Client: An alanine catches my eye at this site. It sits in a loop of the target, it is small, and several binder side chains crowd around it. The target is bacterial uL24, a protein of the large ribosomal subunit.
Target sequence: MYKRVKIRKGDTVKVIAGGNKGKTGTVMQVLRKDDRVLVENVNMVTKHVKPSPANPQGGIEKKEAPIHISNVMVVDASGNATRIGRRRGDDGKLVRYSKKSDQSLN
The binder is a nanobody, and I number both chains sequentially as shown.
Starting binder: QVQLVESGGGLVQAGGSLRLSCAASGSISSLLIMGWYRQAPGKERELVAAILVRSGSTYYADSVKGRFTISRDNAKNTVYLQMNSLKPEDTAVYYCAAGENIGYYDYWGQGTQVTVSS

A model of the two together, with the target as the first chain:
Amino acid sequence: MYKRVKIRKGDTVKVIAGGNKGKTGTVMQVLRKDDRVLVENVNMVTKHVKPSPANPQGGIEKKEAPIHISNVMVVDASGNATRIGRRRGDDGKLVRYSKKSDQSLN
Amino acid sequence: QVQLVESGGGLVQAGGSLRLSCAASGSISSLLIMGWYRQAPGKERELVAAILVRSGSTYYADSVKGRFTISRDNAKNTVYLQMNSLKPEDTAVYYCAAGENIGYYDYWGQGTQVTVSS
Repeated sequence: MYKRVKIRKGDTVKVIAGGNKGKTGTVMQVLRKDDRVLVENVNMVTKHVKPSPANPQGGIEKKEAPIHISNVMVVDASGNATRIGRRRGDDGKLVRYSKKSDQSLN
Repeated sequence: QVQLVESGGGLVQAGGSLRLSCAASGSISSLLIMGWYRQAPGKERELVAAILVRSGSTYYADSVKGRFTISRDNAKNTVYLQMNSLKPEDTAVYYCAAGENIGYYDYWGQGTQVTVSS
């Protein structure tokens, strides 16, 4: 059994807690098992990449570390951080909407 | 660093349609949001519609909901505003705007006049 994560890849989110509070970015990946997301250019950490056939020299890379979904909020096109609701759309399927603006999200 | 060029404005009779275009160029990879504002004579500039570049999520002012549609062509970095069922109250200068942050627009076009005659 897993929780239904409302955040999707491609969403714009704002970090609302922790060391990255106030930063905004695009969701690159949703880690549904852990209730975490990777947000482009947010929560950057330094990784030491081992040499491999694809990258024989290895080296040092900066990569996004996961952020728990409780520490981010989706930002809607009105410019507001918002909670997500769901409701029946024109085709009868559930669609996400911004509780702040009461308008649909994609 | 980012240039916005509007086109498509003009004179139209009430009930008619117009499509505005806004082409973005320059250092556009950092843009998160694009949108349209309008300003009628003697009125404050107001947000008409906006679109998040990555998700495509949209927002519409109540006064245009159901009549106007914002869309974006990602390959051309161009945002469109399809304006249907135009009313004299829609007469204004329409400005394209774009932002690198949400809730704040860093770049503005020169504006294009839309005039709706009764």
The alanine is target A77. What surrounds it?

Consultant: Binder I33, A50, L52 and Y59 all pack against it, and Y59 also covers target S78, S101 and Q103. Next door, binder R54 lies on target T26 and pairs with target E40. Binder S55, G56 and S57 hydrogen-bond to target N106, while I102 packs against target T12, V75 and G79. Nobody has made or tested any of these binders: the structures and the binding effects alike are computed.

Client: Start with G to D at position 56 plus S to T at position 57. The backbone of G56 hydrogen-bonds to target N106. The S57 side chain bonds to the N106 backbone and packs on target L105. Does this pair make a weaker binder of the target?

Consultant: Yes, much weaker, by prediction, so the parent stays. Neither new side chain gets a dependable placement. A likely reason is that D brings bulk and charge where glycine has no side chain, though the pair can't be separated.

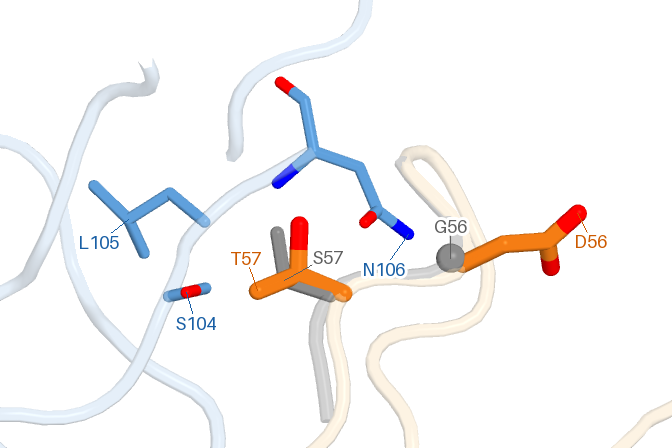
Old side chains in gray and new ones in orange for S to T at position 57 and G to D at position 56, laid onto the parent's pose, with target S104, L105 and N106 in blue. These views use one predicted model apiece and draw its polar contacts as dashes; only those that persist from model to model count as bonds in the text.

Client: Next, L to K at position 32 with A to W at position 50. L32 only grazes target T24 and T26, and A50 packs on target A77. What happens to binding?

Consultant: It likely goes down, and by a lot. The model settles neither residue. W is far larger than A, so crowding beside A77 is a plausible cause, but the new charge at position 32 may share the blame.

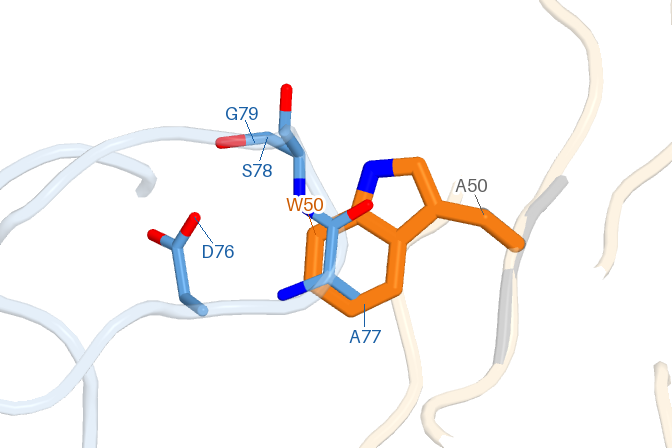
A to W at position 50, laid onto the parent's pose, with target D76, A77, S78 and G79.

Client: I only have budget for variants that improve binding. Does I to V at position 33 with T to R at position 58 qualify? I33 packs on target A77, and T58 lightly touches target A77, Q103 and S104.

Consultant: It doesn't; predicted binding goes down, though less drastically than in the previous two variants. No reliable contacts emerge for V33 or R58. R is long and charged where T is compact, which may be hard to accommodate, but V33 could contribute too.

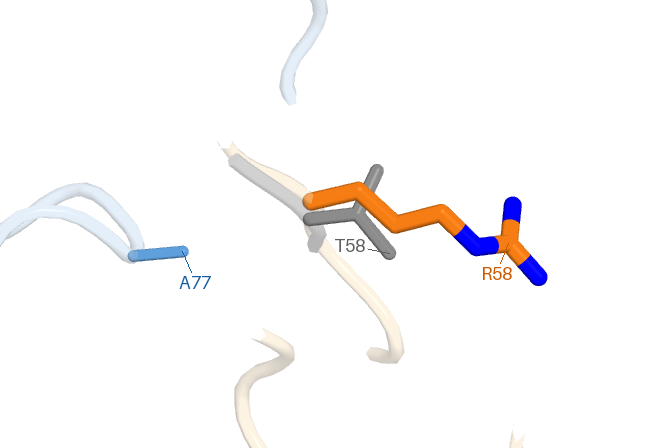
T to R at position 58, with target A77.

Client: I would like to know how R to I at position 54 with S to K at position 55 compares with the parent in affinity. R54 packs on target T26 and forms a salt bridge with target E40; the backbone of S55 hydrogen-bonds to target N106.

Consultant: It is expected to fall far short of the parent. The new residues have no trustworthy placement. K55 adds a positive charge in a neighborhood that includes target R8 and R96, so repulsion is one possible reason. I54 also gives up the charge that paired with E40.

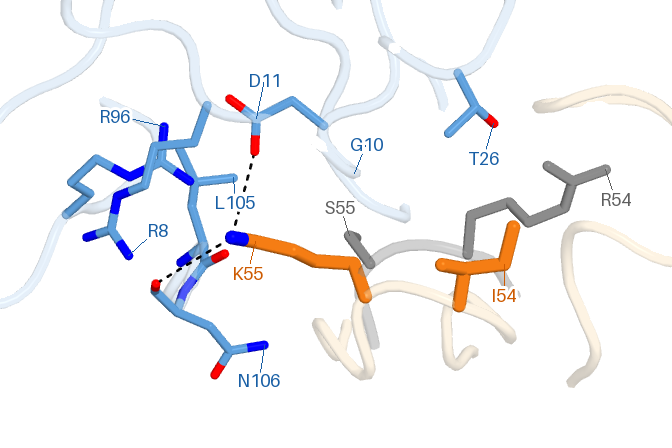
S to K at position 55 and R to I at position 54, with target R8, G10, D11, T26, R96, L105 and N106.

Client: Now a single change, Y to N at position 59. Y59 packs on target A77, S78, S101 and Q103. Is the result a weaker binder?

Consultant: Yes, weaker, according to the prediction, and here position 59 alone is responsible. N59 has no clear position in the model. N is smaller and lacks the aromatic ring, so it probably can't cover the same four residues.

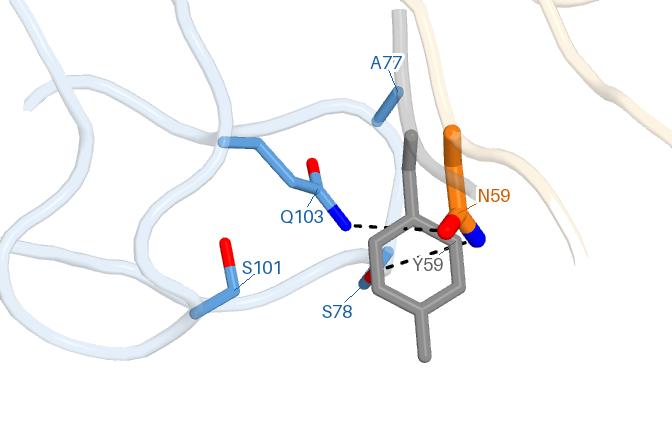
Y to N at position 59, with target A77, S78, S101 and Q103.

Client: What happens with I to V at position 51 and Y to N at position 104? I51 merely brushes target A77, and Y104 has no lasting contact with the target.

Consultant: Binding likely goes up. Both changes carry forward, and this variant becomes the parent. Yet V51 still only brushes A77, and N104 still touches nothing consistently. The contacts don't explain the gain, nor do they show which change supplies it.

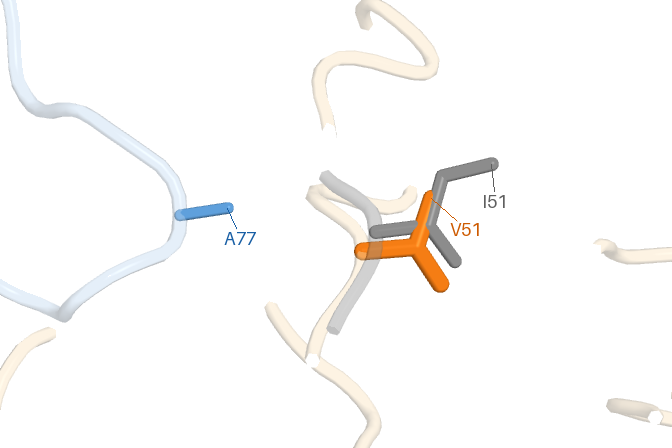
I to V at position 51, with target A77.

Client: Does S to R at position 55 with G to N at position 56 earn a place in my budget? Both old residues use their backbones to hydrogen-bond to target N106.

Consultant: It doesn't; binding is predicted to drop sharply. The model can't place R55 or N56 with confidence. Two larger side chains replace two very small ones, and R55 adds positive charge near target R8, K9 and R96. Either could disturb the fit around N106.

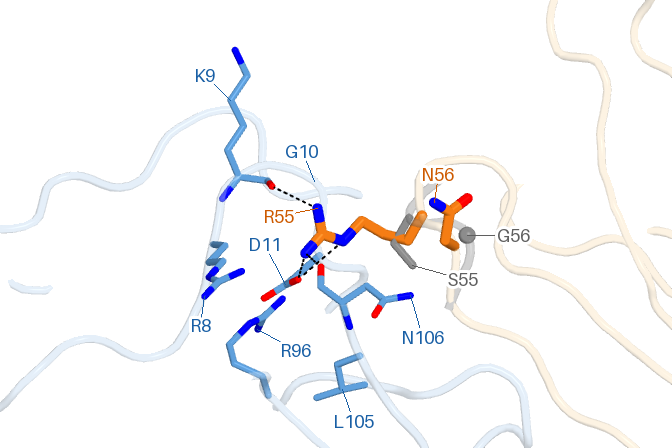
S to R at position 55 and G to N at position 56, with target R8, K9, G10, D11, R96, L105 and N106.

Client: How does R to G at position 54 with S to K at position 57 compare with the parent? R54 now hydrogen-bonds to target T26 as well as packing on it, and keeps its salt bridge to target E40. S57 packs on target L105, and its side chain bonds to the N106 backbone.

Consultant: Its modelled affinity is far below the parent's. Neither replacement is positioned reliably. K57 is long and charged where a small hydroxyl-bearing side chain fitted, a likely source of trouble, though G54 also removes a whole side chain.

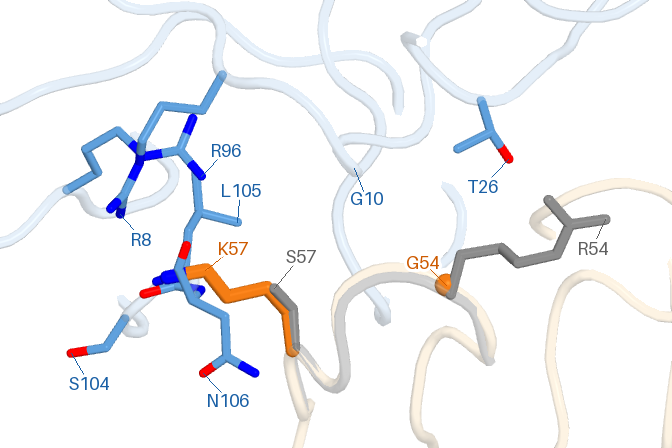
S to K at position 57 and R to G at position 54, laid onto the parent's pose, with target R8, G10, T26, R96, S104, L105 and N106.

Client: Take L to T at position 52 with S to P at position 55. L52 packs on target D76 and A77, and the S55 backbone holds target N106. Is this binder weaker?

Consultant: Yes, much weaker, as far as the model can tell. It gives no firm contacts for T52 or P55. Proline restricts the backbone, which may upset a position that works through its backbone; the less greasy T52 may also cost packing.

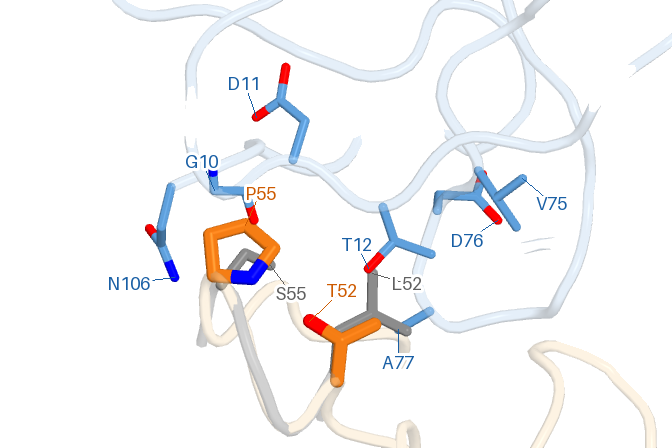
S to P at position 55 and L to T at position 52, with target G10, D11, T12, V75, D76, A77 and N106.

Client: What about R to A at position 54, on its own? R54 packs on and hydrogen-bonds to target T26, and pairs with target E40.

Consultant: Binding likely goes up, and the change is kept, making this the parent. A54 still packs on T26, but the hydrogen bond and salt bridge are gone. Perhaps holding a long, charged side chain in place costs more than those contacts return.

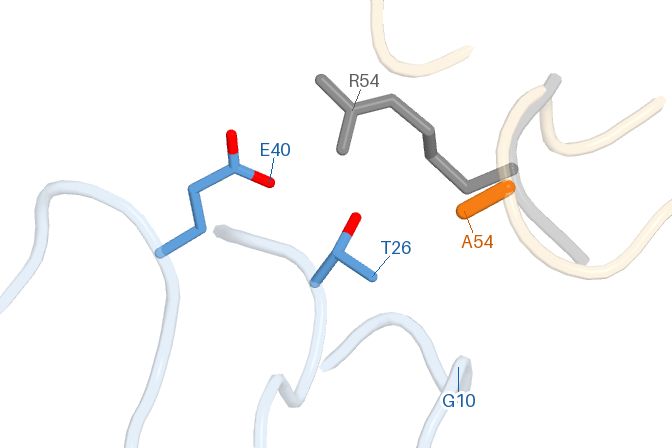
R to A at position 54, with target G10, T26 and E40.

Client: Another single change: S to P at position 57. S57 packs on target L105, and its side chain hydrogen-bonds to the N106 backbone. Does it qualify as an improvement?

Consultant: It doesn't; predicted binding falls heavily. P57 has no well-defined place in the model. Proline has no hydroxyl, so it cannot replace the side-chain hydrogen bond, which probably accounts for part of the loss.

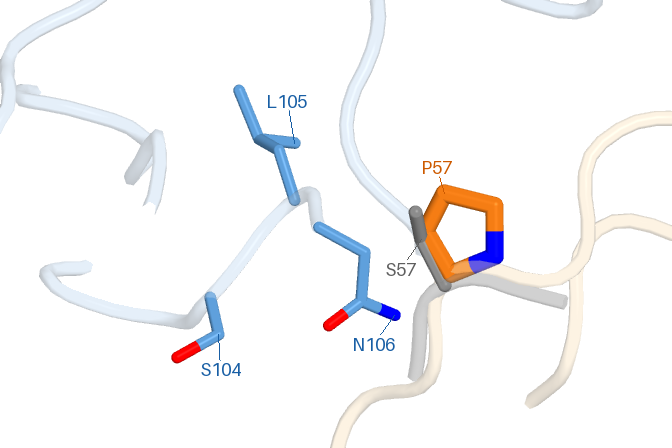
S to P at position 57, with target S104, L105 and N106.

Client: And S to H at position 55 with I to H at position 102, against the parent? The S55 backbone bonds to target N106. I102 packs on target T12, T24, V75 and G79, and its backbone bonds to T24.

Consultant: The variant is predicted to lag far behind. Both histidines lack a credible placement. H is more polar than I, so it probably suits the patch around V75 poorly, but the bulkier residue at position 55 may matter just as much.

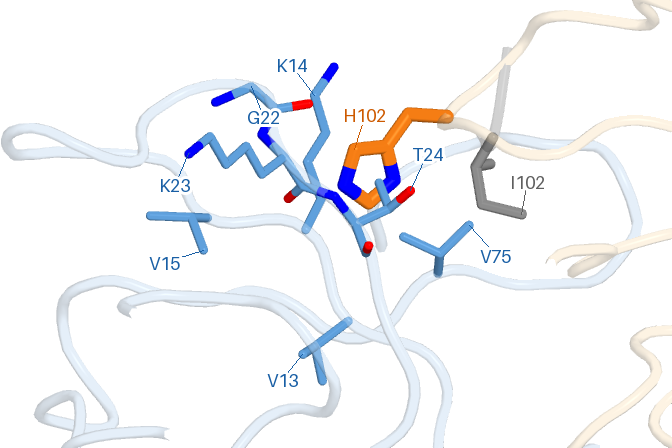
I to H at position 102, laid onto the parent's pose, with target V13, K14, V15, G22, K23, T24 and V75.

Client: Suppose positions 51 and 54 go back to their original residues: V to I at 51 and A to R at 54. V51 grazes target A77 and A54 packs on target T26. Does that weaken the binder?

Consultant: Yes, by a wide margin in the prediction. I51 still grazes A77, while R54 packs on T26 and regains its salt bridge with E40. So an added contact accompanies a worse result. That agrees with the gain from A54 alone, although I51 may contribute here.

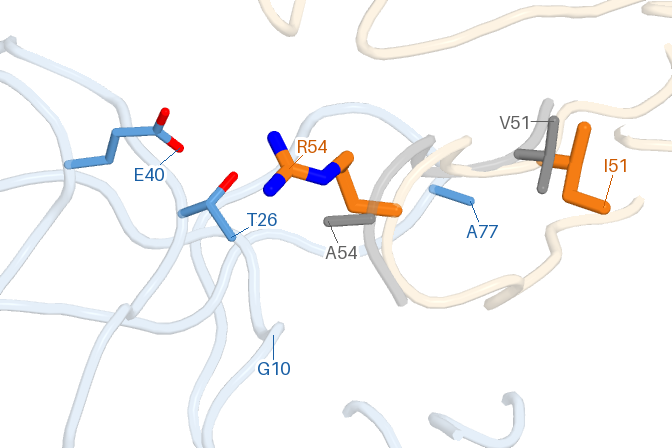
A to R at position 54 and V to I at position 51, with target G10, T26, E40 and A77.

Client: What happens with Y to E at position 59 and Y to W at position 105? Y59 covers target A77, S78, S101 and Q103, while Y105 just reaches A77.

Consultant: Binding likely goes down steeply. Neither new residue is placed with any certainty. E59 swaps an aromatic ring for a charge, which probably forfeits packing; what W105 adds or subtracts is unknown.

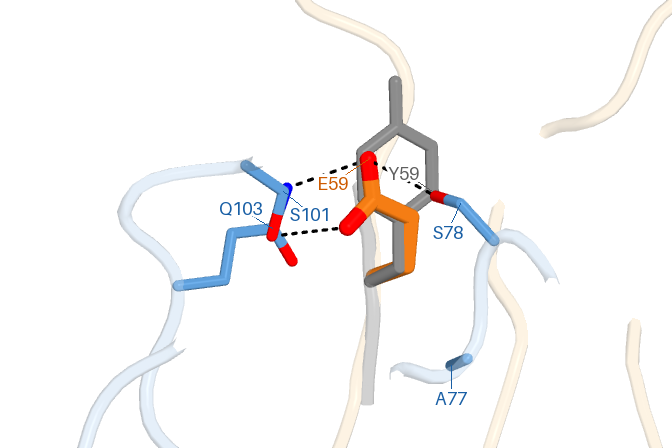
Y to E at position 59, with target A77, S78, S101 and Q103.

Client: Would G to F at position 56 with Y to I at position 59 be worth the money? G56 bonds to target N106 through its backbone, and Y59 packs on the same four target residues.

Consultant: No; a large loss is predicted. The model leaves F56 and I59 unresolved. F56 puts a bulky ring where there was no side chain, and I59 is greasy but not aromatic. Either may hurt.

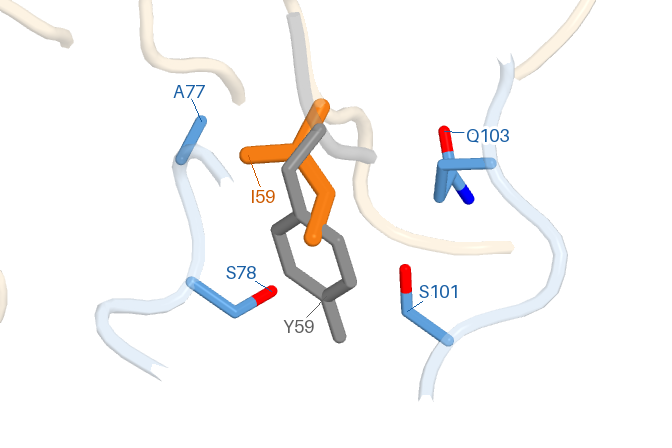
Y to I at position 59, with target A77, S78, S101 and Q103.

Client: How does T to Y at position 58 with N to S at position 101 rank beside the parent? T58 lightly touches target A77, Q103 and S104, and N101 skims target T24.

Consultant: Well below it, in the model's estimate. No dependable contacts are seen for Y58 or S101. Y is much larger than T, so a poor fit at position 58 is possible, but S101 can't be cleared of blame.

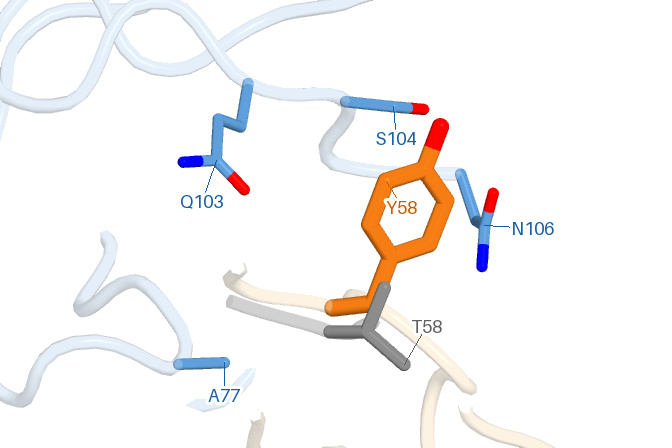
T to Y at position 58, with target A77, Q103, S104 and N106.

Client: Consider E to F at position 100 with I to F at position 102. E100 has no steady target contact. I102 packs on target T12, T24, V75 and G79, with a backbone bond to T24. Weaker again, or not?

Consultant: Weaker, and by a large predicted margin. F100 still finds no steady contact. F102 packs on T24, V75, G79 and N80, but loses T12 and the backbone bond, and A54 loses its packing on T26. The larger ring at position 102 may shift the fit.

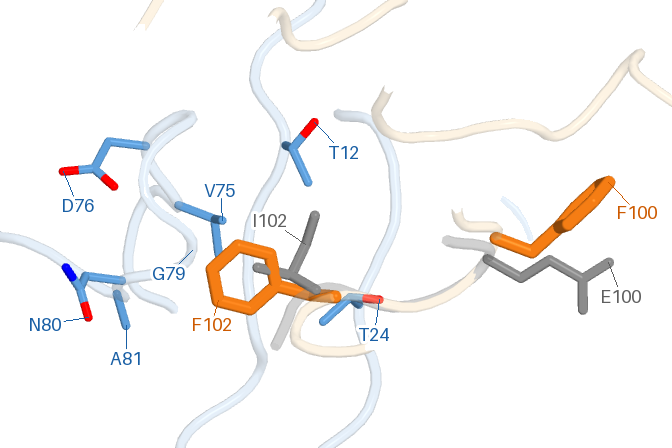
I to F at position 102 and E to F at position 100, with target T12, T24, V75, D76, G79, N80 and A81.

Client: What does L to F at position 52 with A to D at position 54 do? L52 packs on target T12, D76 and A77; A54 packs on target T26.

Consultant: It likely cuts binding severely. Neither residue has a convincing position. D54 places a charge where a small nonpolar side chain packed, a plausible problem, while F52 is bulkier than L and may not fit either.

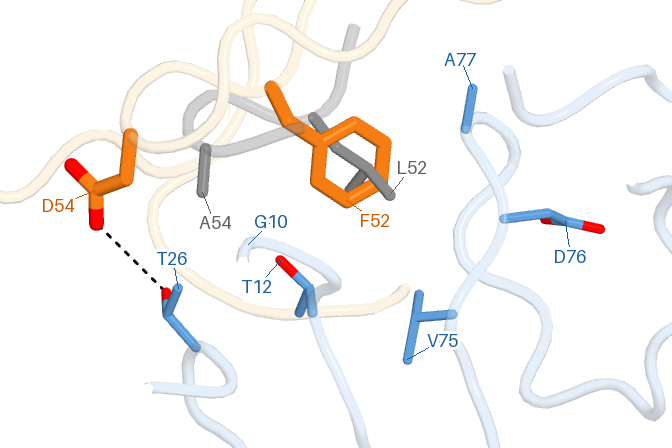
L to F at position 52 and A to D at position 54, with target G10, T12, T26, V75, D76 and A77.

Client: Does E to I at position 100 with I to V at position 102 qualify for the budget? E100 makes no steady contact, and I102 packs on target T12, T24, V75 and G79 while its backbone bonds to T24.

Consultant: It qualifies; binding is predicted to go up, and both changes join the parent. I100 remains without a steady contact. V102 keeps the backbone bond to T24 and packs on V75 and G79, but no longer on T12 or T24. The contacts listed don't explain the gain. V may simply fit better than the larger I, or I100 may help indirectly.

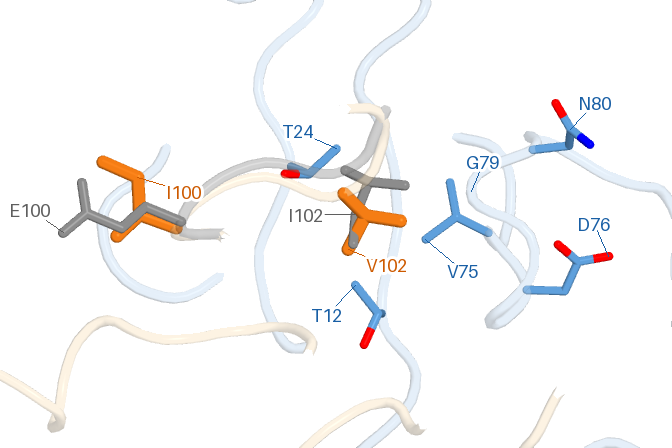
I to V at position 102 and E to I at position 100, with target T12, T24, V75, D76, G79 and N80.

Client: Which design comes out best overall, then?

Consultant: That parent does. It carries V51, A54, I100, V102 and N104, and is predicted to bind much more strongly than the starting design.
Final binder: QVQLVESGGGLVQAGGSLRLSCAASGSISSLLIMGWYRQAPGKERELVAAVLVASGSTYYADSVKGRFTISRDNAKNTVYLQMNSLKPEDTAVYYCAAGINVGNYDYWGQGTQVTVSS
Its modelled interface keeps the contacts to A77 and N106, and now L32 packs on target T24 while N101 hydrogen-bonds to it.

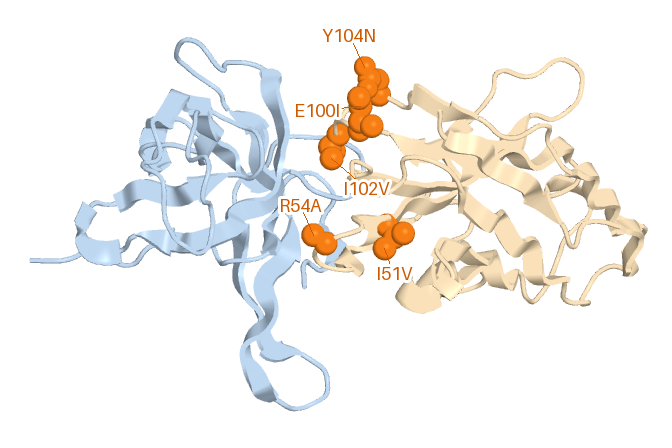
The whole final complex, with the target in pale blue, the binder in pale orange, and the side chains that differ from the start as orange spheres.

Client: What does this target want from a binder?

Consultant: Around A77, the predictions favor a snug, mostly nonpolar surface: I33, A50 and L52, with the aromatic Y59 reaching on to S78, S101 and Q103. Position 59 has the clearest support, since N alone weakens binding there, and E and I also fail, though in company. W at 50, and T or F at 52, lose in pairs, so those lessons are softer.

Around N106, keep S55, G56 and S57 small. Every replacement tried there loses heavily, whether charged, bulky or proline. Only P57 is tested alone, but the losses recur with different partners. At 57, the side chain should also be able to hydrogen-bond.

Over T26, use A54. That change helps by itself, even though it gives up a salt bridge, so an extra contact is no guarantee of stronger binding. G, I and D at 54 appear only in losing pairs.

Near T24, V75 and G79, a compact, branched, nonpolar residue suits position 102: V is in the best design, while H and F belong to losing pairs. V's own share of the gain remains unproven, as do those of V51, N104 and I100.

Above all, avoid adding charge or bulk where small side chains already fit closely.